# Side-chain swaps in a minibinder for ComFB

The target is the competence protein ComFB from Bacillus subtilis.

Target sequence: MLVNSKEIVMKELLDRYMDQLHMACTCQVCQNDVLALSLNKVSPSYVTDFKKIAYTKAELVDKQKNTAMLVILAESAAVVSESPSDLCQTKQEEAFIN

Starting binder: NANDAPMSPEEVRAFIRELQRQLAEAPGDEDAKEAVRSSLRRLERRPDSMSSVEQRFLRILADLVEIIN

Structure prediction before any mutation:
């Protein structure tokens, strides 16, 4: 196996703190856009060991160690919320009704 | 979404200064506090020309300050 552990961490943080990120739309497209912006701002951390993935997830309970990535998520969430993709489910539903 | 009325430059400055005071008094990891502090300093430079993205980011940062505490 080969996994970028930052993808796992960032997705877990997004899921855990979504209410505090105040996203205008929480559809999967908007979540993926937030993740993409955020992951492009951090250094990847590749692992080939399932034990390291479990250890990484266990560390996510420490709010203070996660704060730098939460700030990155917050900025990405603000960007996406103000300019959602045309693929956004809310935008597609509004286009259909109009 | 413009659910909240935009803050005036004076209100933005006061809001940022209050968050900075809360961070200085909070227990916790200085590296974590610095991540939030550096973002607040960036926003503080131009409170009279903040974009809608920056205003939304500021509101999210306020919730993150509570998480750190």
């Amino acid at each position: 196996m080969l996994v970028n552990s930052k993808e796992i961490v960032m997705k877990e943080l997004l899921d855990r703190y979504m209410d505090q990120l105040h996203m205008a739309c929480t559809c999967q497209v908007c979540q993926n856009d937030v993740l993409a912006l955020s992951l492009n701002k951090v250094s990847p951390s590749y692992v080939t060991d399932f034990k390291k993935i479990a250890y990484t997830k266990a560390e996510l309970v420490d709010k203070q160690k996660n704060t730098a990535m939460l700030v990155i998520l917050a900025e990405s969430a603000a960007v996406v919320s103000e300019s959602p993709s045309d693929l956004c489910q809310t935008k597609q539903e509004e286009a259909f009704i109009n | 979404n413009a659910n909240d009325a935009p803050m005036s430059p004076e209100e933005v400055r006061a809001f940022i200064r209050e968050l900075q005071r809360q961070l200085a008094e909070a227990p916790g990891d200085e590296d974590a506090k610095e991540a939030v502090r550096s973002s607040l300093r960036r926003l503080e430079r131009r409170p009279d020309s903040m974009s809608s993205v920056e205003q939304r980011f500021l509101r999210i940062l306020a919730d993150l300050v509570e998480i750190i505490n």

Every structure and binding effect described here is a computational prediction rather than a measurement.

## 1. Positions 29 and 67

My prediction is that swapping the binder's aspartate 29 to serine and isoleucine 67 to valine leaves binding about unchanged. Ser29, in a loop, loses a backbone hydrogen bond to target Gln64. Val67, on helix 3, still rests against target Tyr17 and Gln20 and gains a backbone hydrogen bond to Lys63, which may compensate. The start remains the incumbent, the best design so far.

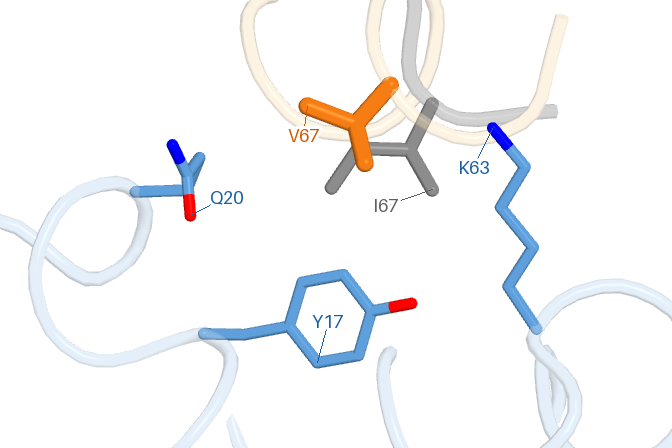
Isoleucine 67 to valine beside target Tyr17, Gln20 and Lys63, with the old side chain gray, the new one orange and the target blue. Only one of the repeated predictions is pictured each time, with dashes for its possible hydrogen bonds; the description keeps to bonds found in a majority of the models.

## 2. Positions 57 and 68

What phenylalanine 57 to tyrosine and isoleucine 68 to valine do, basically, is reduce predicted binding. Tyr57 loses the old ring's contact with target Val71, and the shorter Val68 only grazes target Thr67. Either loss of packing could be responsible, and neither swap is kept.

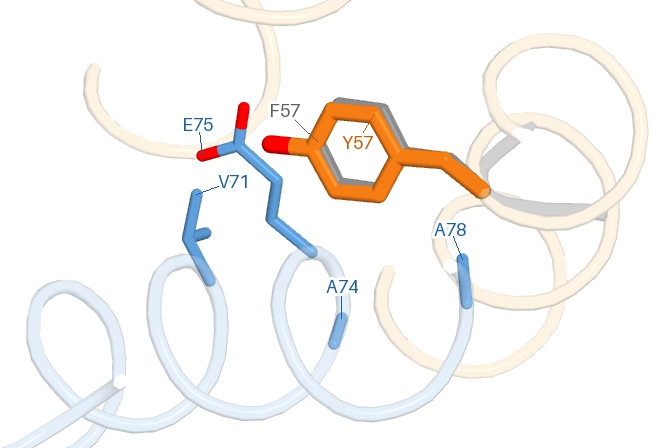
Phenylalanine 57 to tyrosine, with target Val71, Ala74, Glu75 and Ala78.

## 3. Positions 28 and 63

With glycine 28 to alanine and aspartate 63 to threonine, predicted affinity rises. Thr63, like the aspartate, lies against target Gln20 and hydrogen bonds to His22, while Ala28 makes no lasting contact. Since binder Asp29 and Ile68 actually lose contacts, the interface doesn't explain the gain. This design becomes the incumbent.

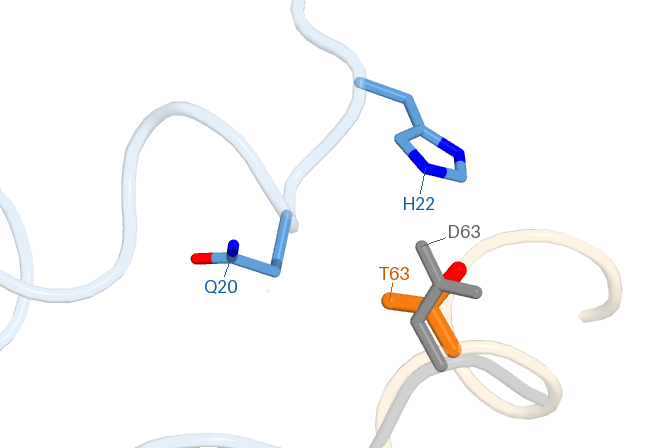
Aspartate 63 to threonine, with target Gln20 and His22.

## 4. Positions 39 and 56

Swapping serine 39 to isoleucine and arginine 56 to tryptophan should make binding far weaker. Ser39 only brushes target Val71, but Arg56 links the backbone of target His22 to a salt bridge with Glu82. Bulky, uncharged tryptophan cannot do both, making it the likelier culprit, though the binder can no longer be placed reliably. Both swaps are dropped.

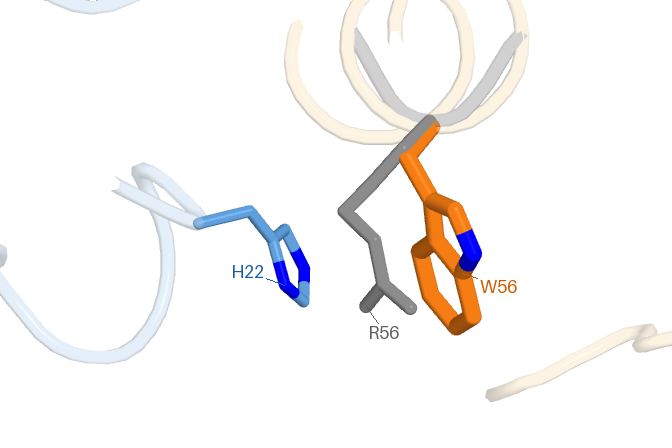
Arginine 56 to tryptophan near target His22, with the old binder overlaid on the new pose.

## 5. Positions 57 and 63

Predicted affinity for phenylalanine 57 to tyrosine with threonine 63 to leucine is severely compromised. There is no trustworthy complex to inspect. Chemically, though, leucine cannot replace threonine's hydrogen bond to target His22, and tyrosine brings a hydroxyl to the greasy patch around target Val71 and Ala74. The incumbent stays.

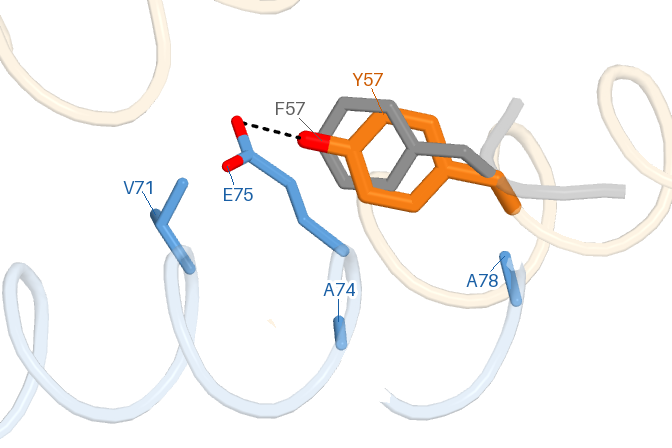
Phenylalanine 57 to tyrosine beside target Val71, Ala74, Glu75 and Ala78.

## 6. Positions 26 and 57

Relative to the incumbent, alanine 26 to glycine and phenylalanine 57 to proline make the modelled interaction far weaker. Ala26 has no stable target contact, so suspicion falls on Pro57, which removes the ring covering target Val71 and probably distorts helix 3. The binder's placement becomes uncertain, and the design is set aside.

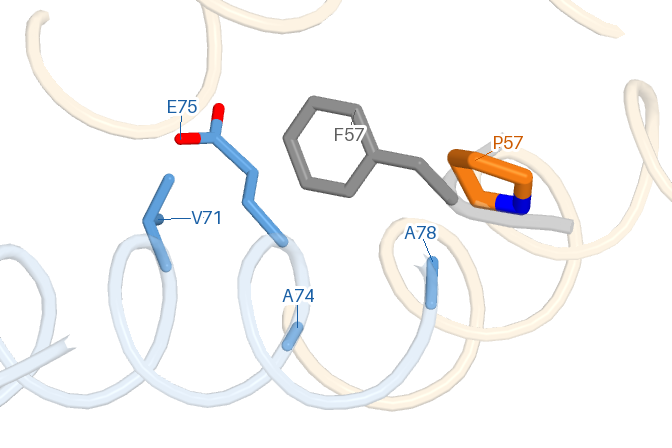
Phenylalanine 57 to proline, with target Val71, Ala74, Glu75 and Ala78.

## 7. Positions 52 and 64

I expect serine 52 to arginine with leucine 64 to isoleucine to strengthen binding slightly. Arg52 turns a hydrogen bond to target Glu82 into a salt bridge, joining binder Arg56 at that acid. Ile64 covers target Leu70 and Val71 as leucine does, and Asp29 regains its backbone bond to target Gln64. The charge pairing plausibly helps, though it isn't tested alone. Both swaps carry forward.

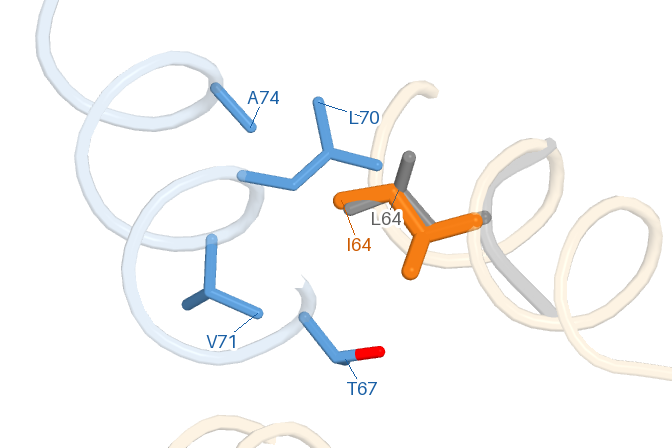
Leucine 64 to isoleucine, with target Thr67, Leu70, Val71 and Ala74.

## 8. Positions 57 and 63

In essence, phenylalanine 57 to leucine and threonine 63 to valine reduce computed binding. Leu57 still meets target Ala74 and Glu75 but falls short of Val71. Val63 has threonine's shape without its hydroxyl, so the hydrogen bond to target His22 disappears. Either loss could matter, and design 7 remains the incumbent.

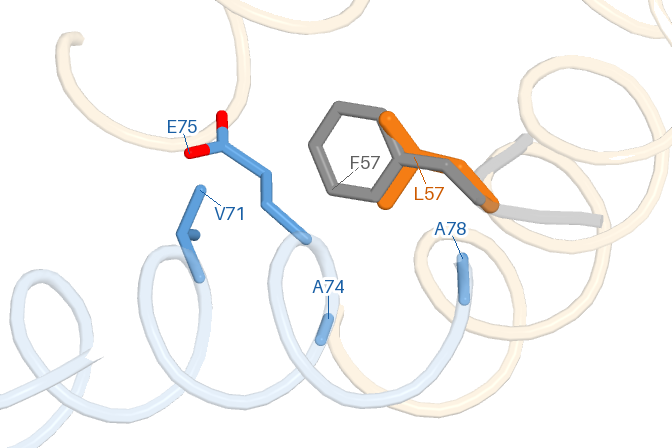
Phenylalanine 57 to leucine, with target Val71, Ala74, Glu75 and Ala78.

## 9. Positions 2 and 31

For alanine 2 to phenylalanine with aspartate 31 to glutamate, predicted affinity edges up. Unlike alanine, Phe2 reaches from the binder's N-terminal loop to target His22, while binder Ile60 lets go of that histidine. Neither acid at position 31 holds a target contact. An aromatic ring is a reasonable partner for histidine, but the small gain belongs to the pair. This is the new incumbent.

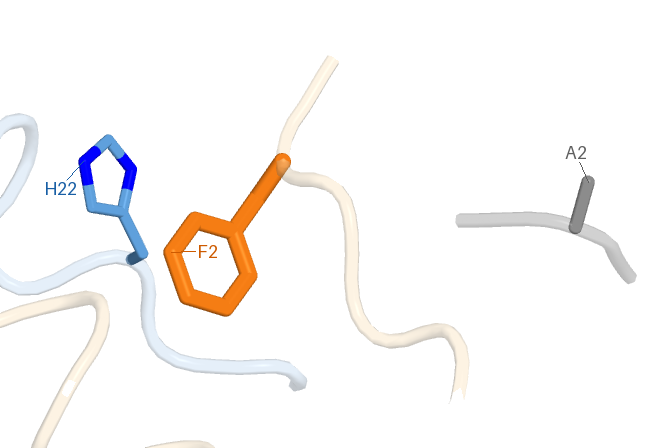
Alanine 2 to phenylalanine near target His22, with the old binder overlaid on the new pose.

## 10. Positions 63 and 67

Swapping threonine 63 to aspartate and isoleucine 67 to valine should make little difference to binding. Asp63 keeps the hydrogen bond to target His22, and Val67 stays against target Tyr17 and Gln20. This suggests threonine itself may not be what matters in design 3. The incumbent holds.

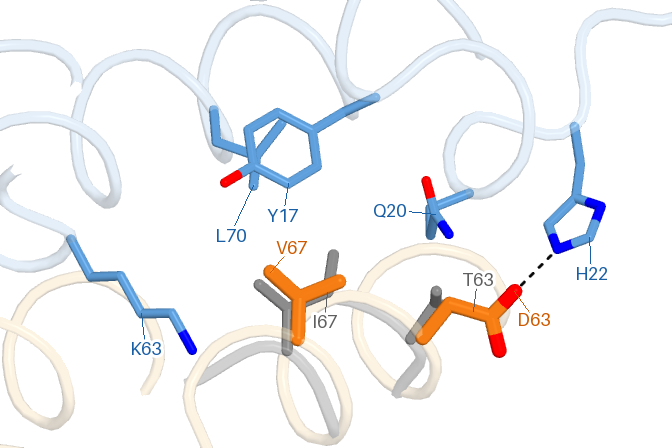
Isoleucine 67 to valine and threonine 63 to aspartate, with target Tyr17, Gln20, His22, Lys63 and Leu70.

## 11. Positions 15 and 57

Computed affinity for phenylalanine 15 to methionine with phenylalanine 57 to leucine is essentially unaltered. Position 15, on helix 1, stays off the interface. Leu57 again misses target Val71, while binder Ser39 gains a hydrogen bond to target Glu75. Both changes also occur in design 8, which points to Val63 as the likelier problem there. Neither swap is kept.

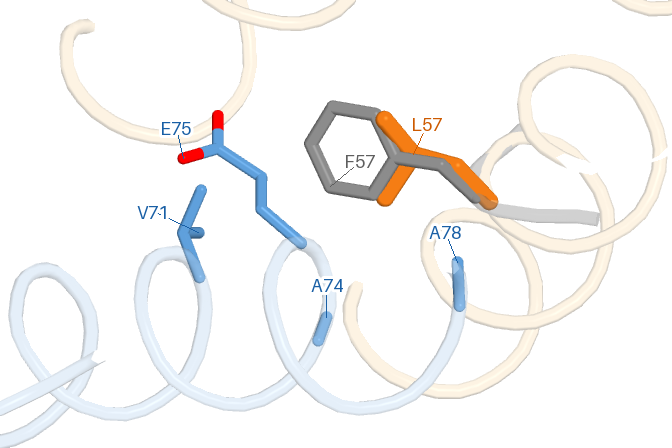
Phenylalanine 57 to leucine beside target Val71, Ala74, Glu75 and Ala78.

## 12. Positions 29 and 63

Against the incumbent, aspartate 29 to serine and threonine 63 to serine make the predicted interaction neither stronger nor weaker. Ser29 trades packing against target Gln64 for another hydrogen bond to it. Ser63 keeps the bond to target His22 and adds one to the Gln20 backbone, so threonine's methyl group looks dispensable. The incumbent stands.

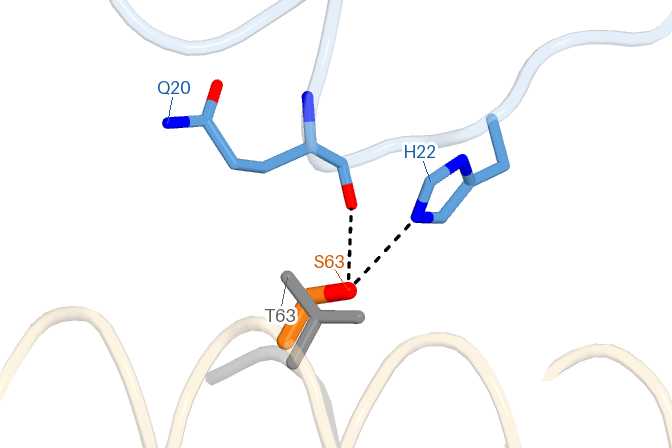
Threonine 63 to serine, with target Gln20 and His22.

## 13. Positions 29 and 53

My expectation is that aspartate 29 to serine with valine 53 to arginine leaves binding much the same. Ser29 stays engaged with target Gln64. Arg53 gives up target Ala78, keeps Val79 and Glu82, and hydrogen bonds to Ser83. Its long carbon stem may stand in for valine. Nothing carries forward.

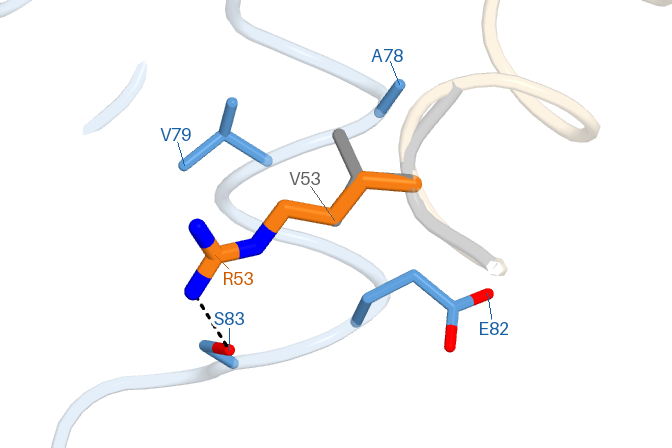
Valine 53 to arginine, with target Ala78, Val79, Glu82 and Ser83.

## 14. Positions 29 and 39

Aspartate 29 to serine and serine 39 to alanine basically leave modelled binding as it is. Ser29 preserves the backbone bond to target Gln64. Position 39, on helix 2, only skims target Val71 with either residue, so its hydroxyl seems to contribute little here. The incumbent stays.

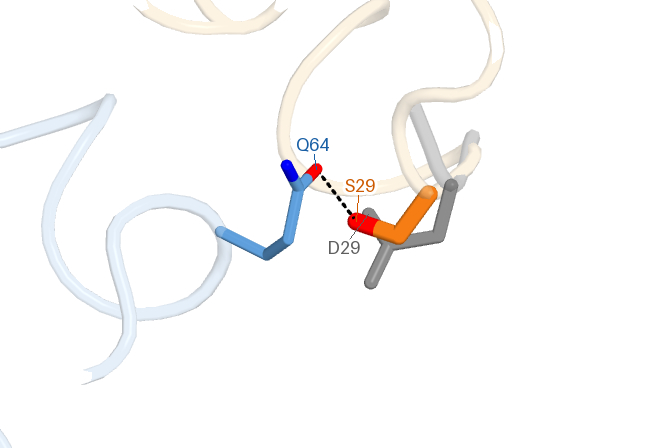
Aspartate 29 to serine, with target Gln64.

## 15. Positions 2 and 67

With phenylalanine 2 to leucine and isoleucine 67 to valine, predicted affinity falls. Leu2 still touches target His22, though without an aromatic face. Val67 keeps target Tyr17 but this time loses Gln20. Since valine is tolerated in designs 1 and 10, the cause may be Leu2 or the combination. Both are discarded.

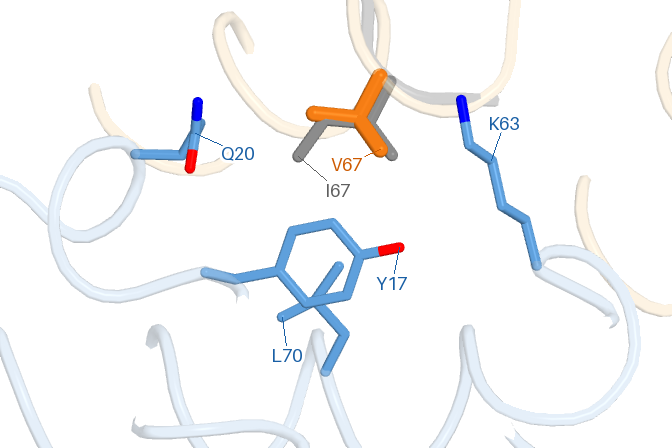
Isoleucine 67 to valine, with target Tyr17, Gln20, Lys63 and Leu70.

## 16. Positions 36 and 64

Swapping valine 36 to isoleucine and isoleucine 64 to leucine should leave binding about as tight. The larger Ile36 settles against target Thr67 as binder Ile68 loses that contact, perhaps an even trade. Leu64 still covers target Leu70 and Val71, which seem to accept either isomer. The incumbent is unchanged.

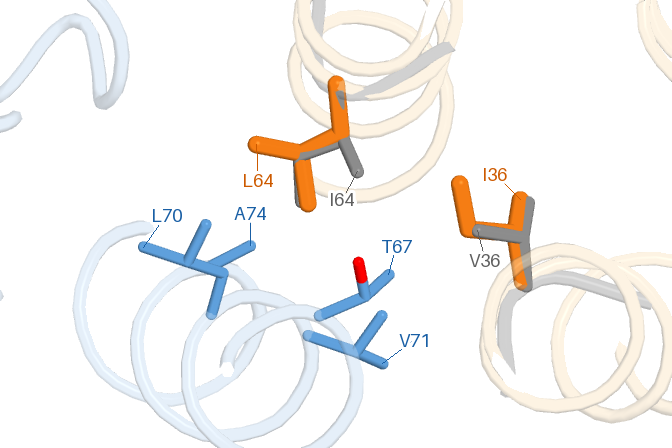
Isoleucine 64 to leucine and valine 36 to isoleucine, with target Thr67, Leu70, Val71 and Ala74.

## 17. Positions 56 and 63

Expected affinity for arginine 56 to lysine with threonine 63 to arginine is roughly unaltered. Lys56 loses the bond to target His22's backbone but retains the packing and the Glu82 salt bridge, suggesting those matter more. Arg63 reverses threonine's roles, hydrogen bonding to target Gln20 and leaning on His22. Neither swap is adopted.

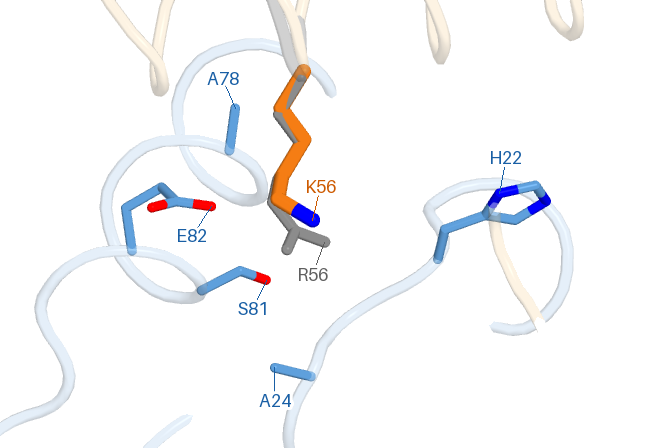
Arginine 56 to lysine, with target His22, Ala24, Ala78, Ser81 and Glu82.

## 18. Positions 29 and 67

Relative to the incumbent, aspartate 29 to serine and isoleucine 67 to valine leave the computed interaction about equally strong. Ser29 keeps aspartate's contacts with target Gln64 and adds a hydrogen bond, while Val67 holds target Tyr17 and Gln20. The smaller residues appear sufficient, as in design 1, but the incumbent remains.

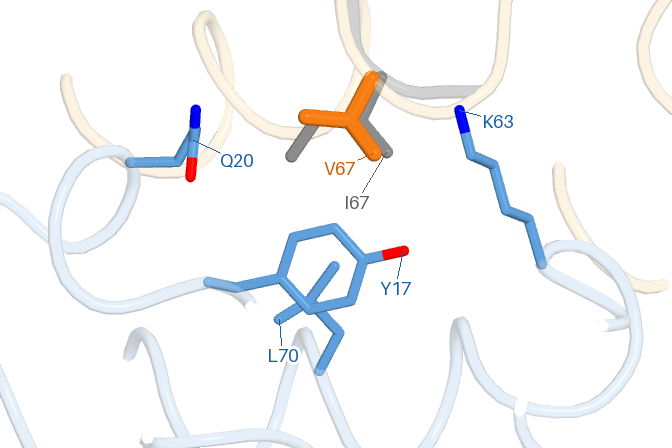
Isoleucine 67 to valine beside target Tyr17, Gln20, Lys63 and Leu70.

## 19. Positions 29 and 57

I predict that aspartate 29 to serine with phenylalanine 57 to leucine leaves binding about level. Ser29 retains the backbone bond to target Gln64. Leu57 loses target Val71, possibly offset as binder Ser39 bonds to target Glu75 and binder Ile60 returns to target His22. The incumbent holds.

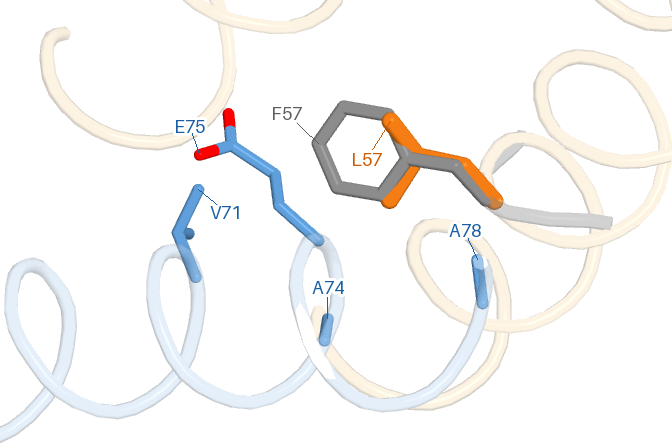
Phenylalanine 57 to leucine near target Val71, Ala74, Glu75 and Ala78.

## What ComFB wants from a binder

Design 9 is the best overall. It combines the swaps of designs 3, 7 and 9, has a confidently modelled interface, and is predicted to bind far better than the start.

Final binder: NFNDAPMSPEEVRAFIRELQRQLAEAPADEEAKEAVRSSLRRLERRPDSMSRVEQRFLRILATIVEIIN

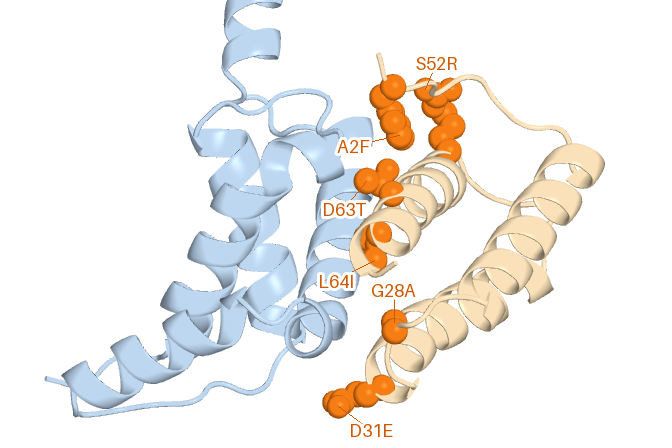
The whole final complex, with the target pale blue, the binder pale orange and side chains that differ from the start as orange spheres.

The predictions favor a hydrophobic face on binder helix 3, where Val53, Phe57, Ile60, Leu61 and Ile64 cover target Leu21 and the helix running from Leu70 to Val79. Leucine can serve at 57 or 64, and arginine at 53. Nearby, binder Arg42 pairs with target Glu75.

At one end of that face, they favor long, positive side chains toward target Glu82: arginine or lysine at binder position 56, and perhaps arginine at 52. At the other, they favor a hydrogen-bonding residue at binder position 63, facing target Gln20 and His22, and possibly an aromatic ring at position 2. The edges look more forgiving, taking aspartate or serine at binder position 29, and isoleucine or usually valine at 67.

The predictions disfavor designs with tryptophan at 56, tyrosine or proline at 57, or a purely hydrophobic side chain at 63. Each of these comes paired with another swap, so the individual blame remains an inference.